# Designing a nanobody against FliG

The target is a stretch of FliG, a switch protein of the bacterial flagellar motor.

Target sequence: MFEDIVKLSNIALQRTLKEVDNDVLTMALKGTNEEISNKINANISKRLQELIKENMEYMGPVRVRDVEQAQQKIVNVIRKLEDEGEIEISRGGTDEEFVV

Starting nanobody: QVQLAESGGGLVQAGGSLRLSCAASGRTSYLIFMGWFRQAPGKERDFVAGINIITRRTYYADSVKGRFTITRDNYKNTLYLQMDSLKPEDTAVYYCKGERVGLLDDTIIDVWGQGTLVTVSS

Modelled complex:
């Protein structure tokens, strides 16, 4: 599920985002919670953060169906990259908690 | 990964008008700036007009203020330059420029079109 994106390591998320167009990412983030938004923003450039913010404001109200379709596209990329061995999804814990 | 294609150039008499188009394709959602530059024979490439996509502000070189109008069609990903009251000194190859941002760093990457010739006869 899209909400599981917060469980990706920073490297895995960055690898995923390289395969995702900014239009798709911007739509997928519409109306998401702060945890997801913070995770994404921590893994993209400041200028891209500003572009996404402005584009989201310009969109105005959007259909839930369109948001869900964009989120599904990202989930499909994550699954493809995991199946190909390009990323590894952590089981049962987070690296940040273990290292701190 | 962004490609720019200009059109609309040609021959026009002084005082006339032309409208240039720049169609953007590819990963256009990463663009933060689009603009027009021109290069006369034997001269350097000079800024003409631009749009900051984030702020939506427009900018013009002093030499074209009041005569040229830049607009952008977000739905078609097309940049336009309406050129009115043309003068022989406006004769140049006009280039469309895009500036895109990087995913992970704040590097700005320039993208250029191939150019379209505008000739203004006296």
């Amino acid at each position: 599920m899209f909400e599981d994106i917060v469980k990706l390591s920073n490297i895995a998320l960055q690898r995923t985002l390289k395969e995702v167009d900014n239009d798709v990412l911007t739509m997928a983030l519409k109306g998401t919670n702060e945890e997801i938004s913070n995770k994404i923003n921590a893994n993209i450039s400041k200028r891209l953060q500003e572009l996404i913010k402005e584009n989201m404001e310009y969109m105005g109200p959007v259909r839930v169906r369109d948001v869900e379709q964009a989120q599904q596209k990202i989930v499909n990329v994550i699954r493809k990259l995991e199946d190909e061995g390009e990323i590894e999804i952590s089981r049962g814990g987070t690296d940040e908690e273990f290292v701190v | 990964q962004v490609q720019l294609a200009e059109s609309g150039g040609g021959l026009v008499q002084a005082g006339g008008s032309l409208r240039l188009s720049c169609a953007a394709s590819g990963r256009t959602s990463y663009l933060i700036f689009m603009g027009w530059f021109r290069q006369a024979p034997g001269k350097e490439r000079d800024f003409v007009a631009g749009i900051n996509i984030i702020t939506r502000r427009t900018y013009y070189a002093d030499s074209v203020k009041g005569r040229f109008t830049i607009t952008r069609d977000n739905y078609k990903n097309t940049l336009y330059l309406q050129m009115d009251s043309l003068k022989p000194e406006d004769t140049a190859v006009y280039y469309c420029k895009g500036e895109r941002v990087g995913l992970l760093d704040d590097t700005i990457i320039d993208v250029w079109g191939q150019g379209t010739l505008v000739t203004v006869s006296s």

The site is largely helical, with loop segments at target Val20–Asp21 and Ile44–Ser45. Residues are numbered sequentially along each chain, without an antibody numbering scheme. All structures and binding outcomes here are computed, not measured. Each step alters the current lead, the best design up to that point.

## Step 1

How would changing valine 101 to glycine in CDR3 affect engagement? Predicted engagement weakens sharply, and the starting design stays. Valine rests against target Arg47 and Leu48, whereas the glycine variant has no reliable placement. Losing that hydrophobic support, or loosening the loop, may be responsible.

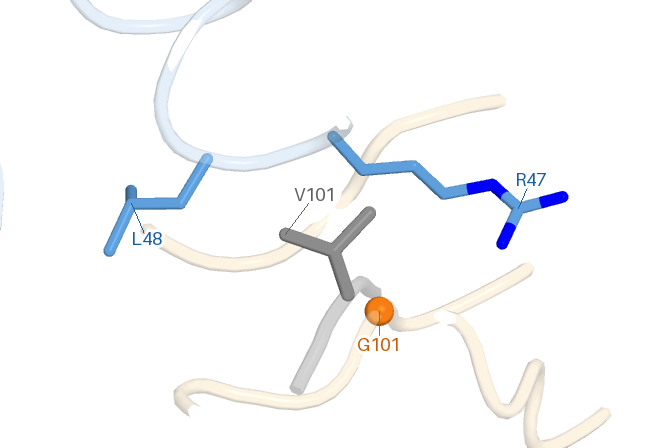
Valine 101 to glycine beside target Arg47 and Leu48, with the old side chain gray, the new orange and the target blue. In every panel, a dashed line is a polar contact in that particular model; the text follows the consensus of the predictions, so the two can differ.

## Step 2

Does isoleucine 54 to glycine in CDR2 weaken or strengthen binding? It strengthens predicted binding and is carried forward. Isoleucine lies against target Leu51 and Glu54, which glycine only grazes, but binder Arg56 gains a hydrogen bond to target Asn55. Removing bulk may let the loop settle differently.

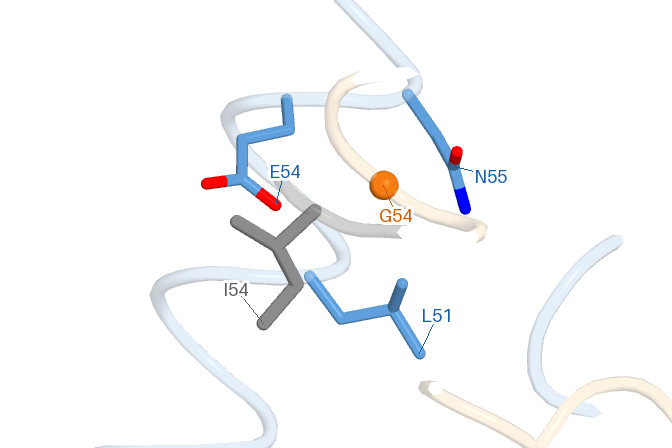
Isoleucine 54 to glycine near target Leu51, Glu54 and Asn55.

## Step 3

Is binding diminished by serine 29 to asparagine, glycine 54 to valine and aspartate 105 to glutamate together? No, predicted binding improves, and this becomes the current lead.

The pose shifts. In CDR1, Ser29 bonded to target Asp21 and Asn22, while Asn29 bonds to the backbone of Lys18 and Val20. Val54 nestles against target Asn22, Asp23, Thr26 and Asn55, and position 105 still only brushes Ser45. Binder Tyr30 gains a bond to target Leu17's backbone, and binder Asn52 replaces Arg56 in bonding to Asn55. No single change can take the credit.

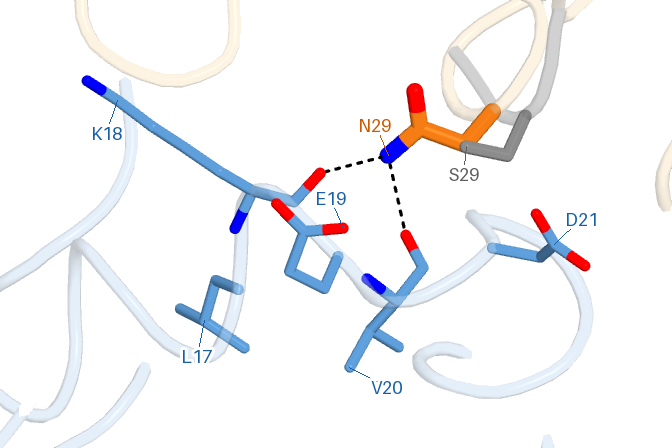
Serine 29 to asparagine near target Leu17 through Asp21, with the old binder overlaid on the new pose.

## Step 4

How would leucine 31 to proline in CDR1 affect engagement? Predicted engagement weakens, so leucine stays. Neither residue makes much contact. Binder Arg27 gains a salt bridge to target Asp21, but the Asn52 bond and Val54's contact with target Asn22 disappear. Proline's constrained backbone may displace its neighbors.

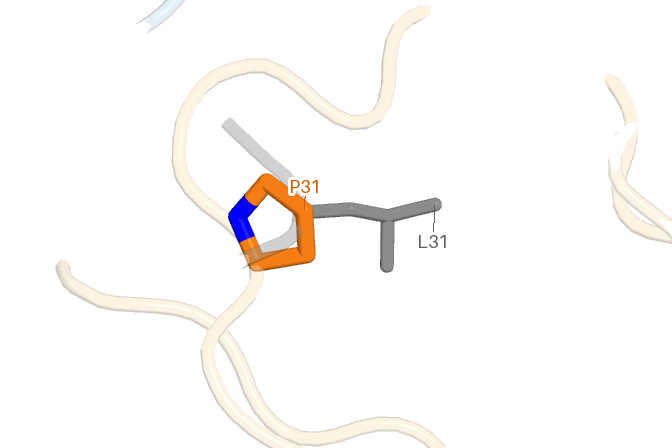
Leucine 31 to proline, with no target residue close enough to draw.

## Step 5

Does glycine 102 to proline weaken or strengthen binding? It weakens predicted binding and is dropped. Glycine's backbone hydrogen-bonds to target Ser45. Proline, which has no amide hydrogen to donate, loses that bond, a plausible cause. Binder Tyr30 also loses its bonds to the target backbone.

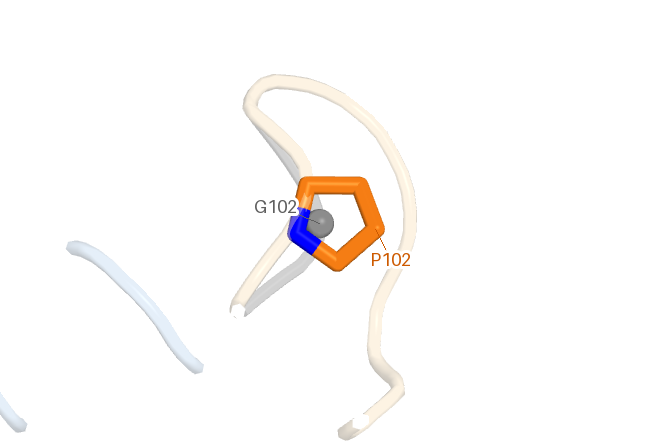
Glycine 102 to proline, with no target residue in drawing range.

## Step 6

Is binding diminished by arginine 57 to methionine in CDR2? Yes, predicted binding falls sharply, and arginine stays. Arginine lies against target Tyr58, while methionine finds no lasting partner. A positive charge can interact favorably with an aromatic ring, which may explain why a long neutral chain falls short.

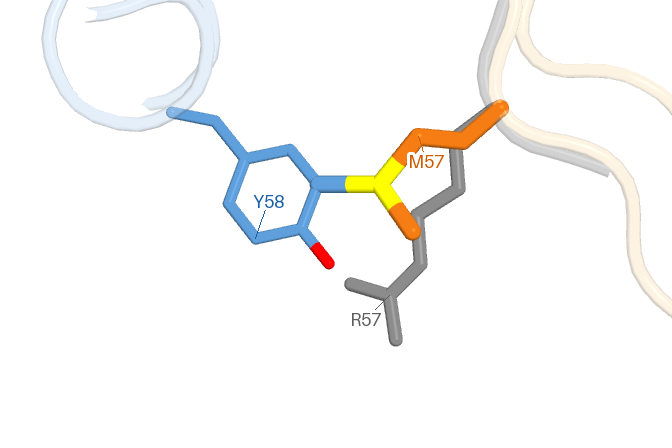
Arginine 57 to methionine beside target Tyr58.

## Step 7

How would tyrosine 30 to glutamine, leucine 103 to valine and glutamate 105 to isoleucine affect engagement? Predicted engagement is far weaker, and none is kept. Tyr30 bonds to the backbone of target Leu17 and Val20 and touches Asn22 and Leu48, while Leu103 fits against Leu17, Lys18 and Ile44. Shrinking both may remove important anchors, but the variant has no dependable pose and the blame cannot be divided.

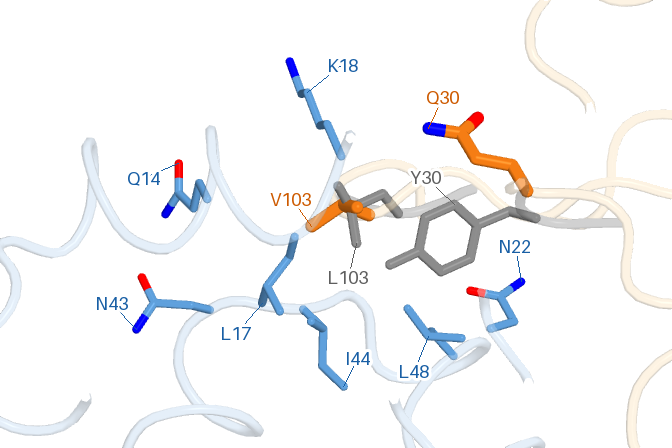
Leucine 103 to valine and tyrosine 30 to glutamine near target Leu17, Lys18, Asn22, Ile44 and Leu48.

## Step 8

Does valine 101 to leucine weaken or strengthen binding? It greatly weakens predicted binding, so valine stays. Both touch target Arg47, Leu48 and Leu51, but with leucine, binder Val54 leaves target Asn22 and Asp23, and the Asn52 bond breaks. The longer side chain may nudge CDR2 out of position.

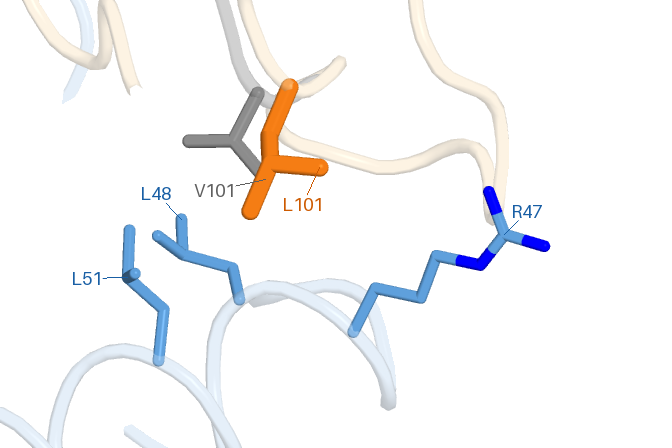
Valine 101 to leucine among target Arg47, Leu48 and Leu51.

## Step 9

Is binding diminished by arginine 57 to phenylalanine? Yes, the predicted loss is large, and the change is dropped. Phenylalanine could in principle stack with target Tyr58, yet it holds no contact there. As with methionine, hydrophobicity seems no substitute for arginine's reach and charge.

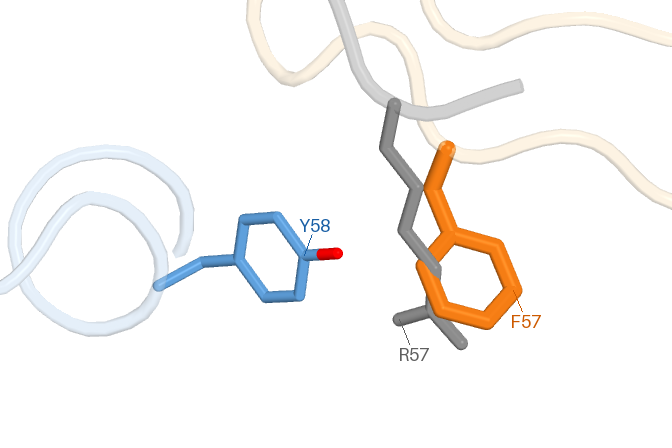
Arginine 57 to phenylalanine beside target Tyr58.

## Step 10

How would valine 54 to threonine affect engagement? Predicted engagement is about the same, and the current lead stands. Threonine has nearly valine's shape, keeps the contacts with target Asp23, Thr26 and Asn55, and hydrogen-bonds to Asn22. This polar patch appears to accept either.

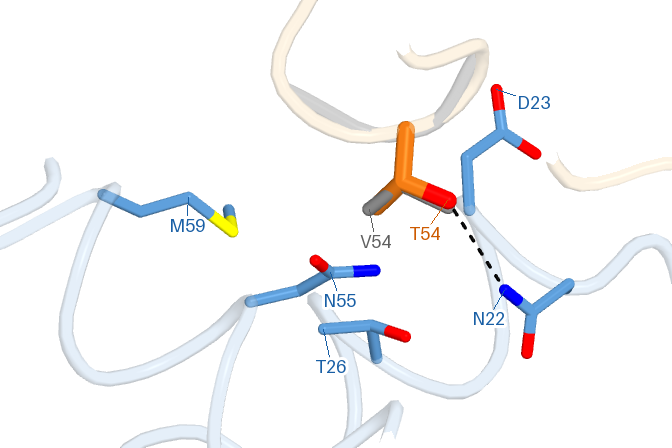
Valine 54 to threonine near target Asn22, Asp23, Thr26 and Asn55.

## Step 11

Does combining threonine 55 to leucine, leucine 103 to tyrosine and glutamate 105 to histidine weaken or strengthen binding? It weakens predicted binding greatly, and none is kept. Binder Thr55 sits against target Asn55 and Tyr58, whereas leucine only skims Glu54 and Tyr58. Tyr103 loses target Ile44, and position 105 remains peripheral. Binder Asn52 and Arg57 also lose their partners, so a disturbed CDR2 may contribute.

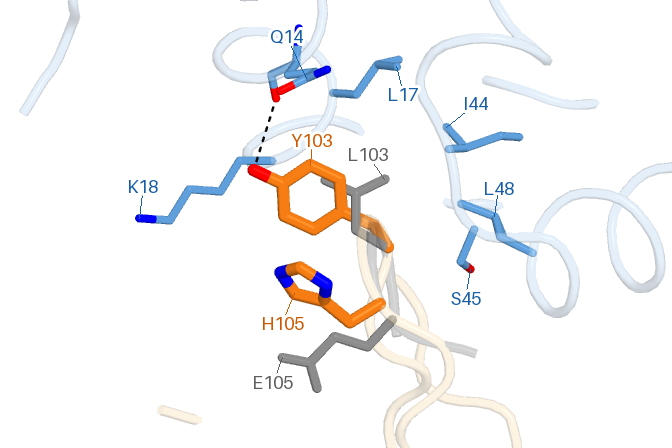
Leucine 103 to tyrosine and glutamate 105 to histidine near target Leu17, Lys18, Ile44 and Ser45.

## Step 12

Is binding diminished by arginine 57 to aspartate? Yes, predicted binding drops steeply, and arginine stays. The short, negative side chain loses target Tyr58, and binder Asn52 loses its bond. Every replacement tried here gives up Tyr58, suggesting that this contact matters.

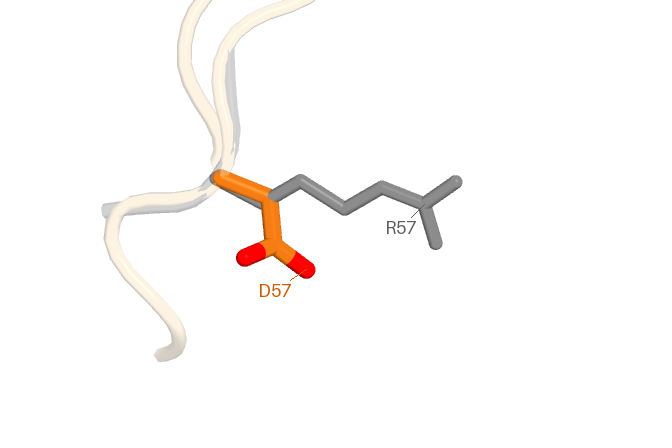
Arginine 57 to aspartate, with the old binder overlaid on the new pose and no target residue close enough to draw.

## Step 13

How would valine 54 to serine affect engagement? Predicted engagement weakens greatly, so valine stays. Serine hydrogen-bonds to target Asn22 and Asn55 but loses Thr26, and binder Thr55 leaves target Tyr58. Since threonine is tolerated, a small branched shape seems more valuable in this pose than extra hydrogen bonds.

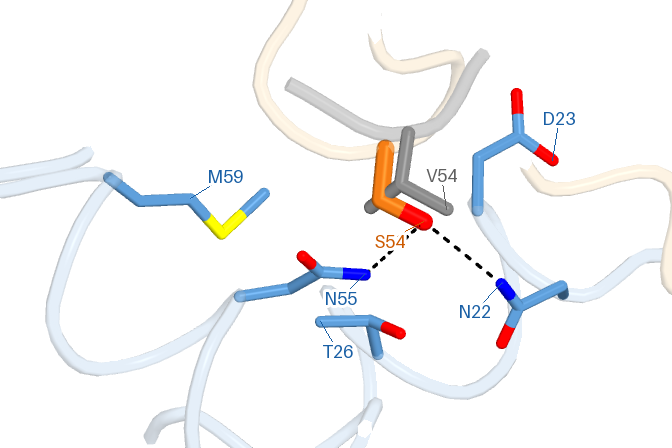
Valine 54 to serine near target Asn22, Asp23, Thr26 and Asn55.

## Step 14

Does arginine 100 to isoleucine in CDR3 weaken or strengthen binding? It strengthens predicted binding and gives the new current lead. Neither residue holds a target contact. Binder Asn29 trades its bond to target Lys18's backbone for one to Asp21, and binder Asp106 loses its bond to Lys46. These contacts do not explain the gain, which may involve loop shape.

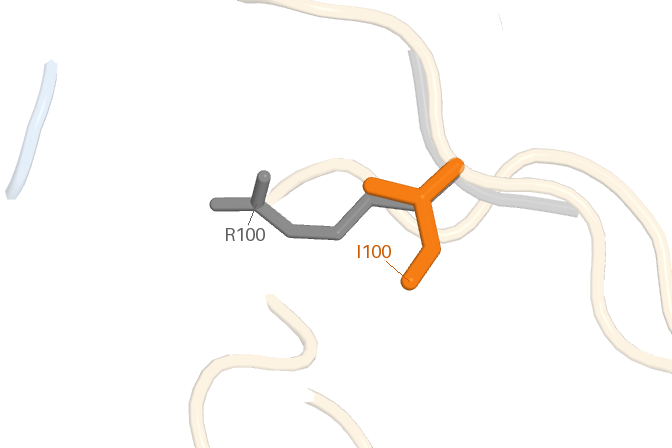
Arginine 100 to isoleucine, with no target residue in drawing range.

## Step 15

Is binding diminished by valine 101 to threonine? Yes, predicted binding is far weaker, and valine stays. Threonine keeps target Leu51 but loses Arg47 and Leu48, and bonds gained elsewhere do not compensate. The swap tolerated at position 54 probably costs more here because it brings a hydroxyl to a hydrophobic patch.

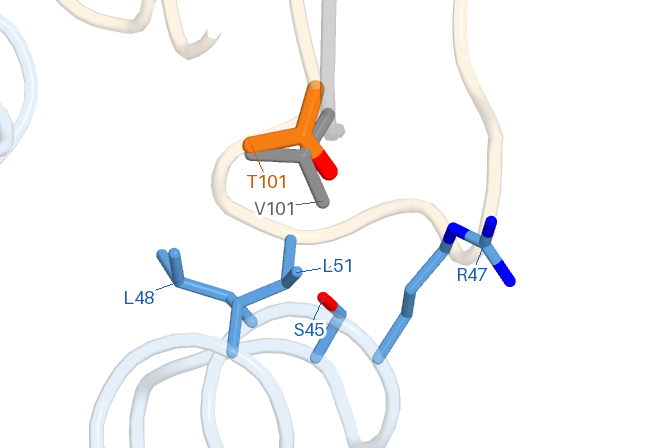
Valine 101 to threonine near target Ser45, Arg47, Leu48 and Leu51.

## Step 16

How would asparagine 52 to leucine, leucine 103 to isoleucine and leucine 104 to asparagine affect engagement? Predicted engagement weakens sharply, and none is kept. Leu52 cannot form asparagine's hydrogen bond to target Asn55, and Asn104 gives up leucine's contact with Gln14. Ile103 adds contacts with target Gln14 and Leu48, but its own effect is not isolated.

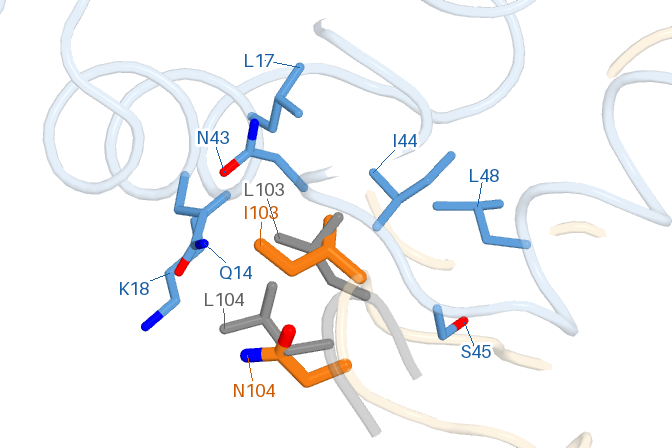
Leucine 103 to isoleucine and leucine 104 to asparagine near target Gln14, Leu17, Lys18, Ile44 and Leu48.

## Step 17

Does leucine 104 to methionine weaken or strengthen binding? Neither: predicted binding holds roughly steady, and leucine stays. Methionine keeps target Gln14 and reaches Asn43, while binder Glu105 loses a backbone bond to Ser45. Either nonpolar chain appears adequate.

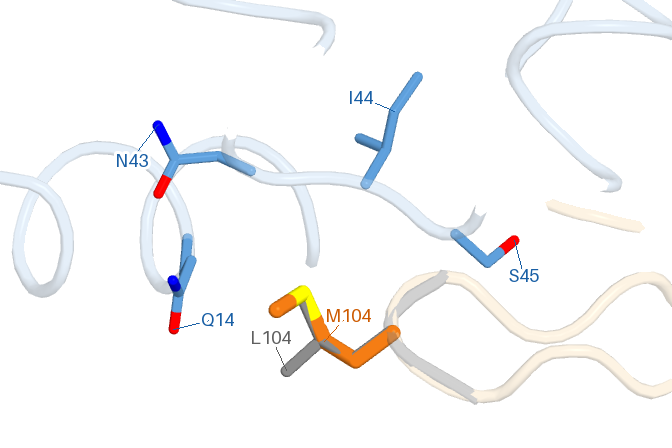
Leucine 104 to methionine near target Gln14, Asn43, Ile44 and Ser45.

## Step 18

Is binding diminished by threonine 55 to isoleucine, valine 101 to tyrosine and glutamate 105 to tyrosine together? Yes, predicted binding is far weaker, and none is kept. No trustworthy pose emerges. Tyrosine may crowd valine's place against target Arg47, Leu48 and Leu51, though the other changes could also contribute.

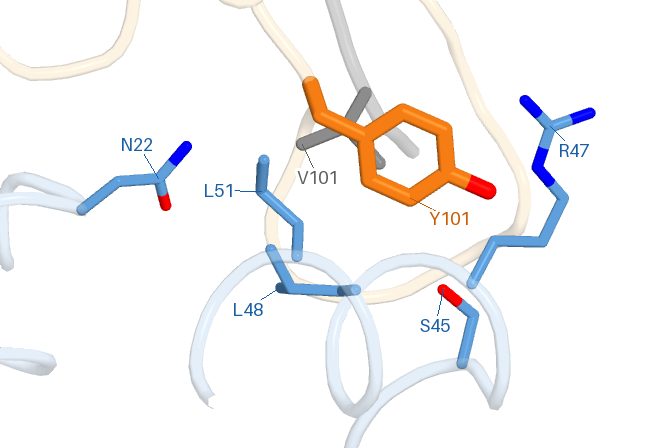
Valine 101 to tyrosine near target Asn22, Ser45, Arg47, Leu48 and Leu51.

## What this target wants

The best design comes from step 14 and carries Asn29, Val54, Ile100 and Glu105. Its modelled interface is confident, and its predicted binding is far better than the starting design's.

Final sequence: QVQLAESGGGLVQAGGSLRLSCAASGRTNYLIFMGWFRQAPGKERDFVAGINIVTRRTYYADSVKGRFTITRDNYKNTLYLQMDSLKPEDTAVYYCKGEIVGLLEDTIIDVWGQGTLVTVSS

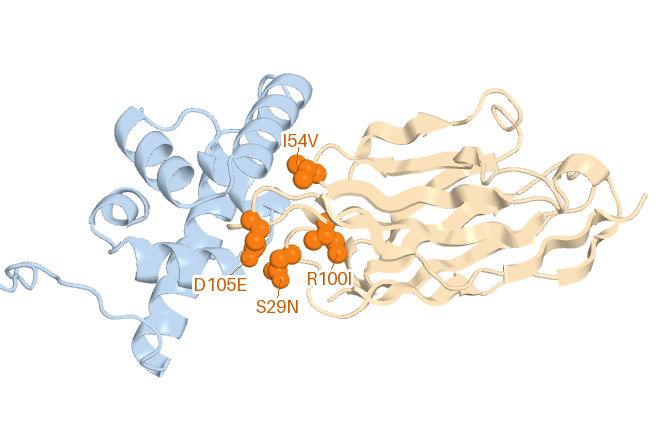
The final complex, with the target pale blue, the binder pale orange and side chains that differ from the start as orange spheres.

In CDR3, the predictions favor a compact, nonpolar valine at 101 against target Arg47, Leu48 and Leu51, and glycine at 102 bonding to Ser45. Leu103 covers target Leu17, Lys18 and Ile44, and either leucine or methionine at 104 suits Gln14. Isoleucine is preferred to arginine at 100, apparently indirectly.

In CDR2, they favor valine or threonine at 54 against the polar patch around target Thr26, and arginine at 57 against Tyr58. The best design also keeps Asn52 bonded to target Asn55, and CDR1's Asn29 and Tyr30 bonded around target Val20, although these were changed only in combination.

The predictions argue against proline at 31 or 102, serine at 54, replacing Arg57, and making position 101 smaller, larger or more polar.